The target is the phosphotyrosine protein phosphatase I domain-containing protein from Gordonia.

Target sequence: MSEPLRILFVCTGNICRSPMAERICAGIAAATGVSVEVASAGVGALNGQQMHPYAVDVLREHRYDPDGFESRYLRPSMVSDADLVLCLAREHRAKVQQAVPVRWKRAFTLVEFAELSSVGSLDDILGARGRVDTNAEWLDIADPIGHPREDFERVYAEVEPQVQRLVEWVAVATTD

Starting binder, a nanobody (both chains are numbered sequentially): EVQLVESGGGLVQAGGSLRLSCVASGIDLSDNLNAWYRQPPGNERDWVATIQGSLTWSADSVKGRFTVSRDNAKNTLYLQMNSLEPEDTATYYCWDLEAEIWGQGTLVTVSS

Predicted structure:
């Protein structure tokens, strides 16, 4: 199998949280030689917006590439084409599952997935899914929109470690 | 009822200026994320500019020519359009992130 794993990050507006996750994931994967296709979309997004300027600044300060990003409204085909859908909050996961019910098992919050990633393959993670309370508030990465720049740095600090765990998982899981 | 109502569109010659207004009712625009989009005839809606608080950003095609602003006391979003070109001809819409609603649009026609 020579095709890279396809990961879709999902939030609401696709201008803050999911673009950060996408670009952090792409950057870590490139730096570590891990093959992955990453994209993002938003359940309430409009098409064609540039990333939020504070998200751009935070990514650049941490040496990730924010350039060339355009926001996208989430379409069911994006979910169907992804191997894994990673949502920044429980409400996003619920909307993805409602939009494409046959793919419900492939949708996790990012935090939930990262917590489970140490158990093994995707099949192992699916079997262990009940170890995490799917309604827990700590699964959410709170929306920084309308808040000072410090909240965008908080989002980065919450997302980056989880994406690091994700990329480490991809490296191991795709060699099995 | 939450509504956004655009106005200020019209016919203008290339090189001219227009100021669009978007008056909100039933929702408070202050510190919210608002955007202007435009739909050229026969095309999809394109992003023009976004404002959140005092922060603004805009599409490369309008940078330096269009300025988005908001008057919180009047609950009104503005788009100042200068140095208009025929390619700016479109129906202009305002949008609010929290309510996830559009206005009805205002037509801007730029003649050569």
């Amino acid at each position: 199998m020579s095709e890279p794993l396809r990961i879709l990050f999902v939030c609401t507006g696709n201008i803050c949280r999911s673009p950060m996750a996408e670009r952090i994931c792409a950057g870590i994967a490139a730096a570590t030689g891990v093959s992955v296709e990453v994209a993002s979309a938003g359940v309430g997004a409009l098409n064609g917006q540039q990333m939020h300027p504070y998200a751009v600044d935070v990514l650049r300060e941490h040496r990730y590439d924010p350039d060339g990003f355009e926001s996208r409204y989430l379409r069911p085909s994006m979910v169907s084409d992804a191997d894994l859908v990673l949502c920044l909050a429980r409400e996003h996961r619920a909307k993805v599952q409602q939009a494409v019910p046959v793919r419900w098992k492939r949708a996790f919050t990012l935090v939930e997935f990262a917590e489970l990633s140490s158990v093994g393959s995707l099949d192992d993670i699916l079997g262990a899914r009940g170890r995490v309370d799917t309604n827990a508030e700590w699964l959410d990465i709170a929306d920084p929109i309308g808040h000072p720049r410090e909240d965008f740095e908080r989002v980065y600090a919450e997302v980056e470690p989880q994406v690091q765990r994700l990329v480490e998982w991809v490296a191991v899981a795709t060699t099995d | 009822e939450v509504q956004l109502v655009e106005s200020g569109g019209g016919l203008v010659q290339a090189g001219g200026s227009l100021r669009l207004s978007c008056v909100a009712s039933g929702i408070d625009l202050s510190d919210n994320l608002n955007a202007w989009y435009r739909q050229p005839p026969g095309n999809e809606r394109d992003w023009v500019a976004t404002i959140q608080g005092s922060l603004t950003w805009s599409a490369d095609s309008v940078k330096g020519r269009f300025t988005v602003s908001r008057d919180n006391a009047k609950n009104t979003l503005y788009l100042q359009m200068n140095s208009l070109e025929p390619e700016d001809t479109a129906t202009y819409y305002c949008w609010d992130l929290e309510a996830e609603i559009w206005g009805q649009g205002t037509l801007v026609t730029v003649s050569s």

All structures and binding effects here are computational predictions, not experimental measurements.

## Step 1: position 97

The mutation puts tyrosine in place of Leu97, a CDR3 residue that only grazes the target's Ile145. Following this change, the binder is predicted to bind more strongly, and tyrosine is kept. It lies against the target's Thr12 and Ile145 and hydrogen-bonds to Asp143, while the binder's Gln52 gains a hydrogen bond to the backbone of target Gly146. The ring probably fills space that leucine leaves empty.

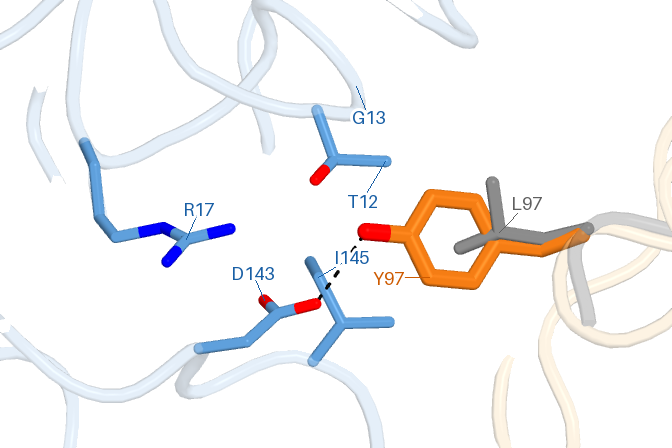
Tyrosine (orange) replaces Leu97 (gray) near the target's Thr12, Asp143 and Ile145 (blue). In every panel, a dashed line is a polar contact in that particular model; the description keeps to bonds found in a majority of the models.

## Step 2: positions 50 and 55

In CDR2, histidine goes in place of Thr50, which hydrogen-bonds to the target's Gln49, and glutamine in place of Leu55, which rests on the target's Pro53 and Tyr54. Engineered into the best design so far, the pair greatly loosens predicted binding and is discarded. No reliable binding arrangement emerges. Histidine may crowd its site, or polar glutamine may suit the two rings poorly.

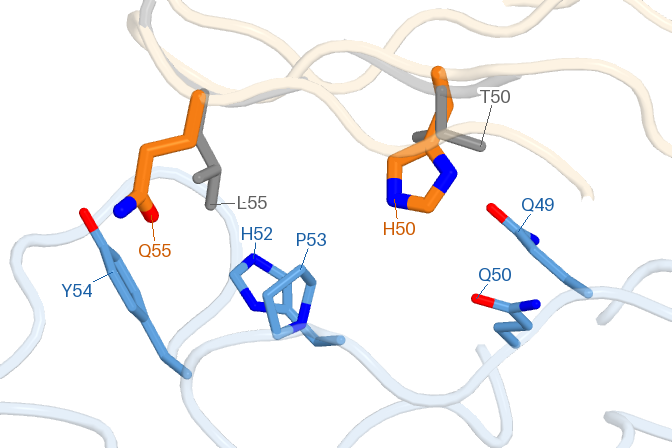
Histidine at 50 and glutamine at 55, laid onto the earlier pose near the target's Gln49, Pro53 and Tyr54.

## Step 3: position 100

Glutamine goes in place of Glu100, a CDR3 residue in faint contact with the target's Gly44. The prediction flags a possible large gain in affinity, and the mutation is carried forward. Gln100 settles against Gly44 and hydrogen-bonds to its backbone. An amide can donate a hydrogen bond, which a charged carboxylate cannot, and it costs less to bury; either could explain the gain.

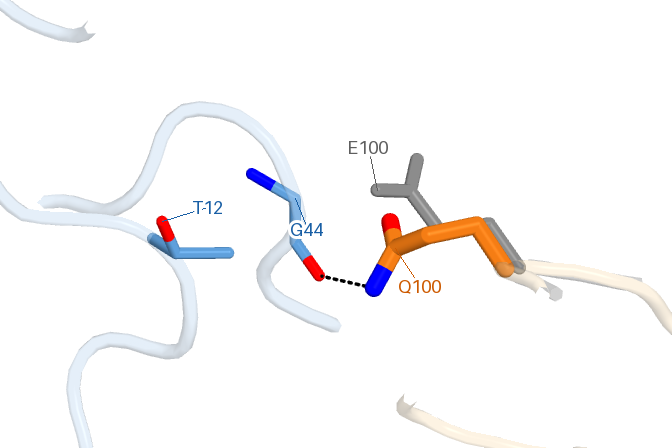
Glutamine replaces Glu100 near the target's Thr12 and Gly44.

## Step 4: positions 50 and 97

Aspartate goes in place of Thr50, the partner of target Gln49, and phenylalanine in place of Tyr97, which touches the target's Thr12, Asp143 and Ile145. Following these mutations, the binder is expected to bind far more weakly, and neither is kept. Its placement on the target becomes uncertain. The added charge, the lost tyrosine hydroxyl or both could be responsible.

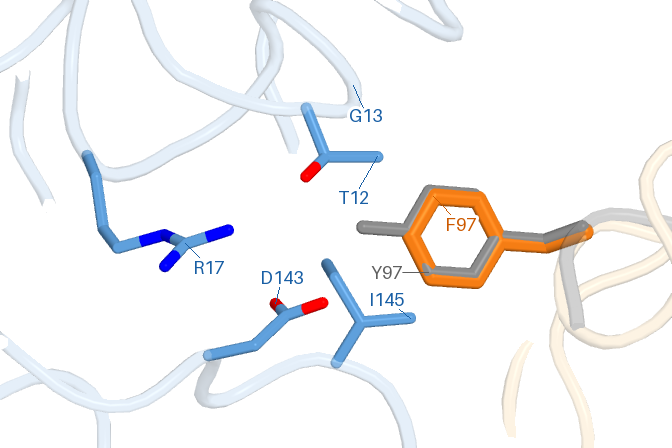
Phenylalanine at 97, laid onto the earlier pose near the target's Thr12, Asp143 and Ile145.

## Step 5: position 97

Isoleucine goes in place of Tyr97, whose hydroxyl can reach the target's Asp143. In the best design so far, this mutation sharply loosens modelled binding, so tyrosine stays. Ile97 makes no lasting contact with the target. Like the original leucine, it is hydrophobic but probably too short.

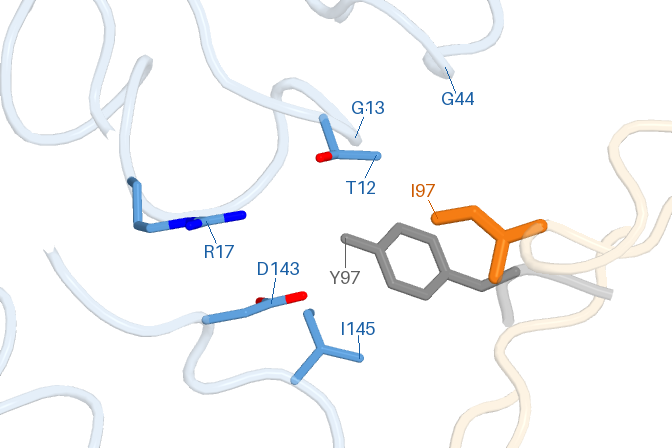
Isoleucine replaces Tyr97 near the target's Thr12, Asp143 and Ile145.

## Step 6: position 50

Isoleucine goes in place of Thr50, which hydrogen-bonds to the target's Gln49. The prediction flags a possible large loss of affinity, and threonine stays. The complex has no dependable arrangement. Isoleucine branches as threonine does but is larger and lacks the hydroxyl, suggesting that this site favors a small polar residue.

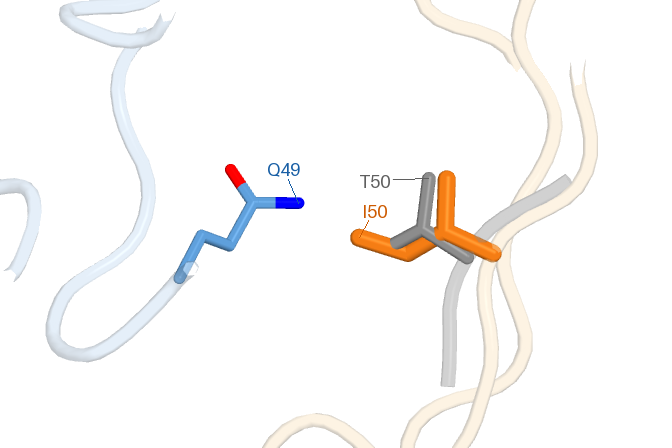
Isoleucine replaces Thr50 beside the target's Gln49.

## Step 7: positions 31 and 33

In CDR1, alanine goes in place of Asp31, which brushes the target's Gly146, and tyrosine in place of Leu33, which leans on the target's Ile145. Following these changes, the binder is predicted to bind much more weakly, and both are dropped.

Ala31 has no stable contact. Tyr33 touches the target's Ile15, Gln49 and Ile145 and hydrogen-bonds to Gln49. The binder's Asp60 gains a hydrogen bond to target Gln50, while its Tyr97 no longer lies against target Asp143. The contacts do not readily explain so large a loss.

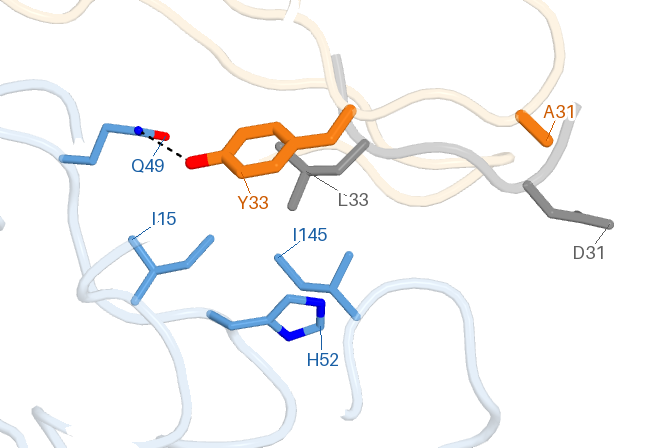
Tyrosine replaces Leu33 and alanine replaces Asp31, with the target's Ile15, Gln49 and Ile145.

## Step 8: position 97

Alanine goes in place of Tyr97, which spans the target's Thr12, Asp143 and Ile145. Introduced into the best design so far, the mutation greatly loosens computed binding and is discarded. Ala97 holds no contact, probably because a methyl group cannot bridge the gap. The binder's Trp57 gains a hydrogen bond to the backbone of target Gln50, while its Gln52 slips off target Gly146.

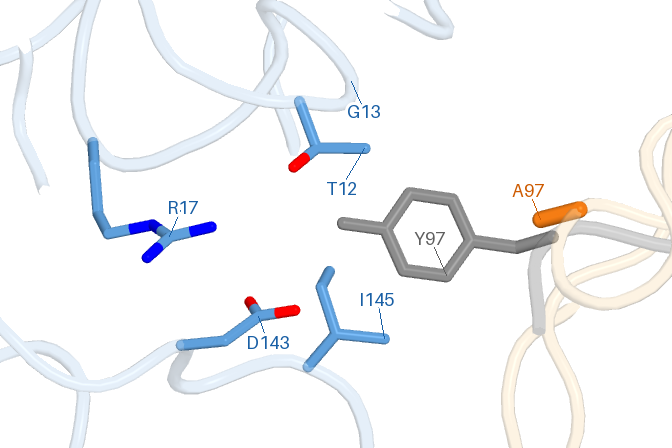
Alanine replaces Tyr97 near the target's Thr12, Asp143 and Ile145.

## Step 9: position 97

Phenylalanine goes in place of Tyr97, the hydrogen-bond partner of target Asp143, this time alone. The prediction flags a possible loss of affinity, and tyrosine stays. Phe97 touches the target's Thr12, Gly13 and Ile145 but loses Asp143, and the binder's Trp57 and Gln52 change contacts as in step 8. The loss is milder than with isoleucine or alanine, suggesting that the ring does much of the work and the hydroxyl helps in this design.

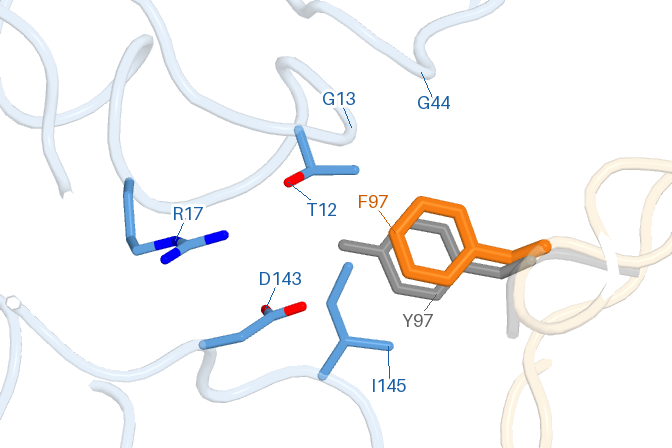
Phenylalanine replaces Tyr97 near the target's Thr12, Gly13, Asp143 and Ile145.

## Step 10: positions 50 and 52

Serine goes in place of Thr50, the partner of target Gln49, and tyrosine in place of Gln52, which hydrogen-bonds to the target's His52 and touches Gly146. Following these mutations, the binder is expected to bind far more weakly, and neither is kept.

Ser50 retains its hydrogen bond. Tyr52 covers the target's Ile145 and Gly146 but makes no bond to His52, and the binder's Tyr97 loses target Asp143 and Ile145. The new ring may disturb Tyr97, although serine cannot be ruled out as a cause.

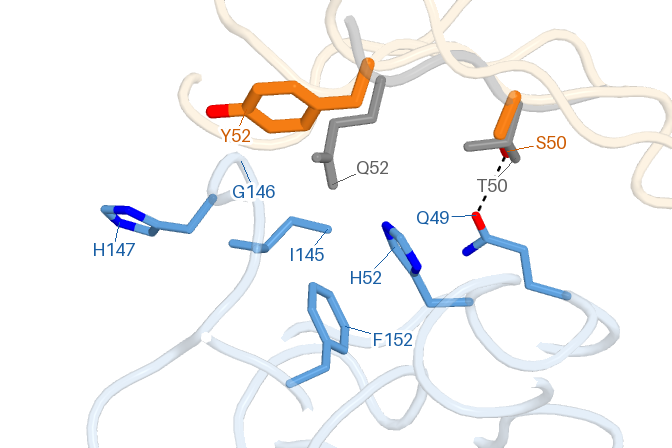
Tyrosine replaces Gln52 and serine replaces Thr50 near the target's Gln49, His52, Ile145 and Gly146.

## Step 11: position 52

Lysine goes in place of the binder's Gln52, which contacts the target's His52 and Gly146. Built into the best design so far, the mutation severely loosens predicted binding and is dropped. No trustworthy arrangement is found. Lysine is long, positively charged and unable to accept a hydrogen bond, any of which might be unsuitable beside the histidine.

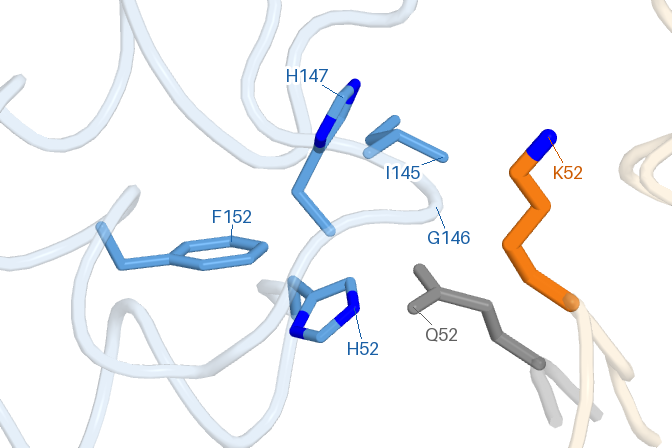
Lysine replaces Gln52 near the target's His52 and Gly146.

## Step 12: positions 55 and 56

Valine goes in place of Leu55, which rests on the target's Pro53 and Tyr54, and proline in place of Thr56, which has no regular target contact. The prediction flags a possible gain in affinity, and both are carried forward.

Val55 keeps leucine's partners, and Pro56 stays clear of the target. The binder's Trp57 gains contact with target Ile15 and a hydrogen bond to the backbone of target Gln50. Its Gln52 shifts from target Gly146 onto His52, and its Tyr97 lies less closely against target Asp143. A smaller side chain or a stiffer backbone may seat CDR2 better, but the two effects cannot be separated.

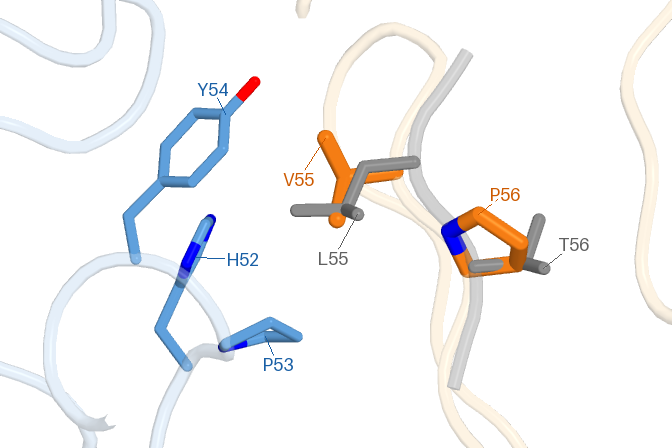
Valine replaces Leu55 and proline replaces Thr56 near the target's His52, Pro53 and Tyr54.

## Step 13: positions 32 and 52

Arginine goes in place of Asn32, a CDR1 residue without a stable target contact, and aspartate in place of Gln52, which touches and hydrogen-bonds to the target's His52. Following these changes, the binder is predicted to bind more strongly, and both are kept.

Asp52 retains the histidine contacts, touches target Ile145 and hydrogen-bonds to the backbone of target Gly146. The binder's Tyr97 also gains contact with target Gly13. A short carboxylate plausibly links the two target loops well, though Arg32, still without a partner, could contribute indirectly.

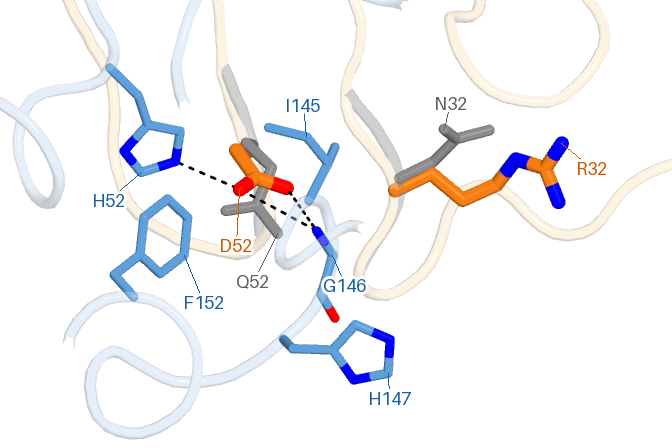
Aspartate replaces Gln52 and arginine replaces Asn32, with the target's His52, Ile145 and Gly146.

## Step 14: position 31

Tyrosine goes in place of Asp31, which skims the target's Gly146. Engineered into the best design so far, the mutation roughly preserves predicted binding and is not adopted. Tyr31 makes the same marginal contact, probably because this position lies at the rim of the interface.

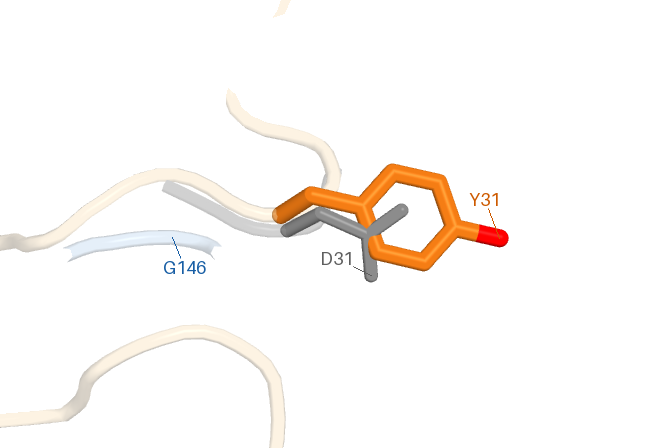
Tyrosine replaces Asp31 near the target's Gly146.

## Step 15: position 52

Threonine goes in place of the binder's Asp52, which links the target's His52, Ile145 and Gly146. The prediction flags a possible large loss of affinity, so aspartate stays. Thr52 touches only His52 and makes neither hydrogen bond. The binder's Tyr37 loses contact with target Gln49, and its Tyr97 loses target Ile145 while gaining a hydrogen bond to the backbone of Gly13. A single short hydroxyl apparently cannot bridge the two loops.

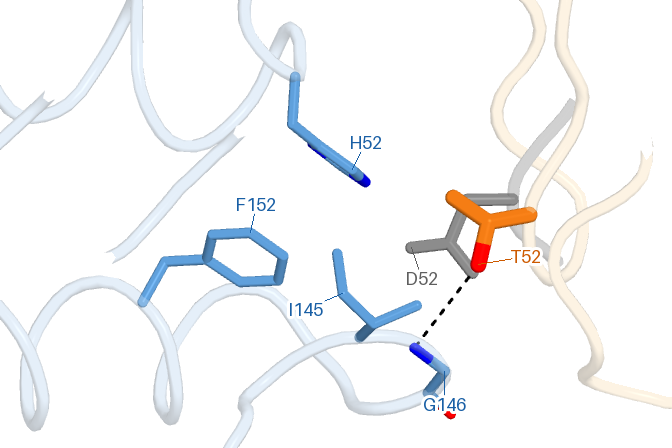
Threonine replaces Asp52 near the target's His52, Ile145 and Gly146.

## Step 16: positions 55 and 57

Methionine goes in place of Val55, which sits on the target's Pro53 and Tyr54, and valine in place of Trp57, which covers the target's Ile15, Gln50, His52 and Pro53. Following these mutations, the binder is expected to bind far more weakly, and both are discarded. Its position on the target is unresolved. Losing the broad indole ring is a likely cause, although methionine may contribute.

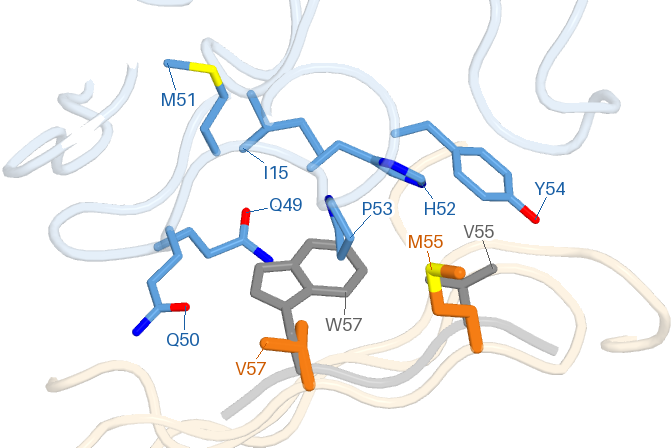
Valine replaces Trp57 and methionine replaces Val55 near the target's Ile15, Gln50, His52, Pro53 and Tyr54.

## Step 17: positions 31 and 97

Glycine goes in place of Asp31, which grazes the target's Gly146, and phenylalanine in place of Tyr97, which touches the target's Thr12, Gly13, Asp143 and Ile145. Added to the best design so far, the pair leaves modelled binding about the same and is not adopted.

Gly31 remains marginal, and Phe97 keeps every partner except Asp143. The contacts do not explain the difference from step 9. The hydroxyl may matter less after the intervening mutations, or glycine may offset its loss.

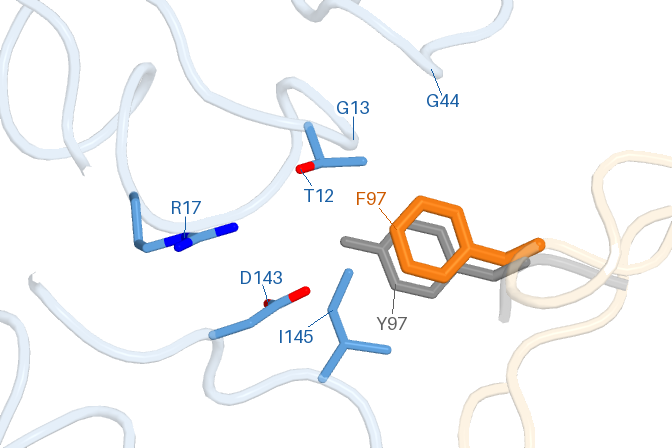
Phenylalanine replaces Tyr97 near the target's Thr12, Gly13, Asp143 and Ile145.

## Step 18: positions 57 and 95

Histidine goes in place of Trp57, which covers the target's Ile15, Gln50, His52 and Pro53, and isoleucine in place of Trp95, a CDR3 residue against the target's Leu46. The prediction flags a possible large loss of affinity, and both tryptophans stay. No convincing complex is found. Both replacements offer less nonpolar surface, so either could be responsible.

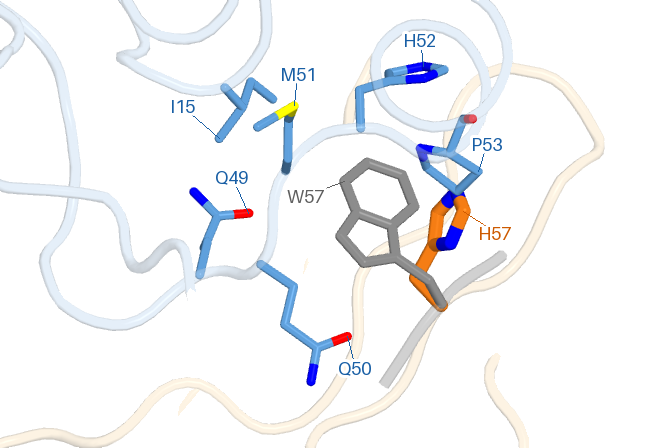
Histidine at 57, laid onto the earlier pose near the target's Ile15, Gln50, His52 and Pro53.

## What the target favors

The best design overall comes from step 13 and carries Arg32, Asp52, Val55, Pro56, Tyr97 and Gln100. It has a confidently modelled interface and is predicted to bind far more strongly than the starting nanobody.

Final sequence: EVQLVESGGGLVQAGGSLRLSCVASGIDLSDRLNAWYRQPPGNERDWVATIDGSVPWSADSVKGRFTVSRDNAKNTLYLQMNSLEPEDTATYYCWDYEAQIWGQGTLVTVSS

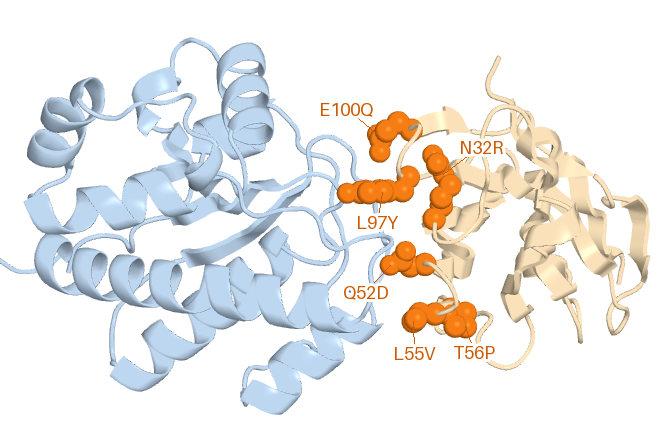
The final complex, with the target pale blue, the binder pale orange and the side chains that differ from the start as orange spheres.

The predictions favor an aromatic ring at binder position 97, against the target's Thr12, Gly13 and Ile145, with tyrosine the safer choice because it also bonds to Asp143. They favor three polar side chains: glutamine at 100 for the target's Gly44 backbone, threonine at 50 for its Gln49, and aspartate at 52 between its His52 and Gly146.

Nonpolar contacts complete the modelled interface. The binder's Val55 meets target Pro53 and Tyr54, Trp57 spreads over target Ile15, Gln50, His52 and Pro53, and Leu33 meets target Ile145. The binder's Tyr37, Trp95 and Trp102 surround target Leu46, and its Trp47 lies along target Gly48 to Gln50. None of these binder residues is tested alone, so their individual importance is uncertain.

The predictions argue against alanine or aliphatic chains at 97, glutamate at 100, isoleucine at 50, and lysine or threonine at 52. On the weaker evidence of paired mutations, they also discourage histidine or aspartate at 50, tyrosine at 33 or 52, and smaller residues at 57 or 95. Position 31 appears tolerant but shows no predicted gain.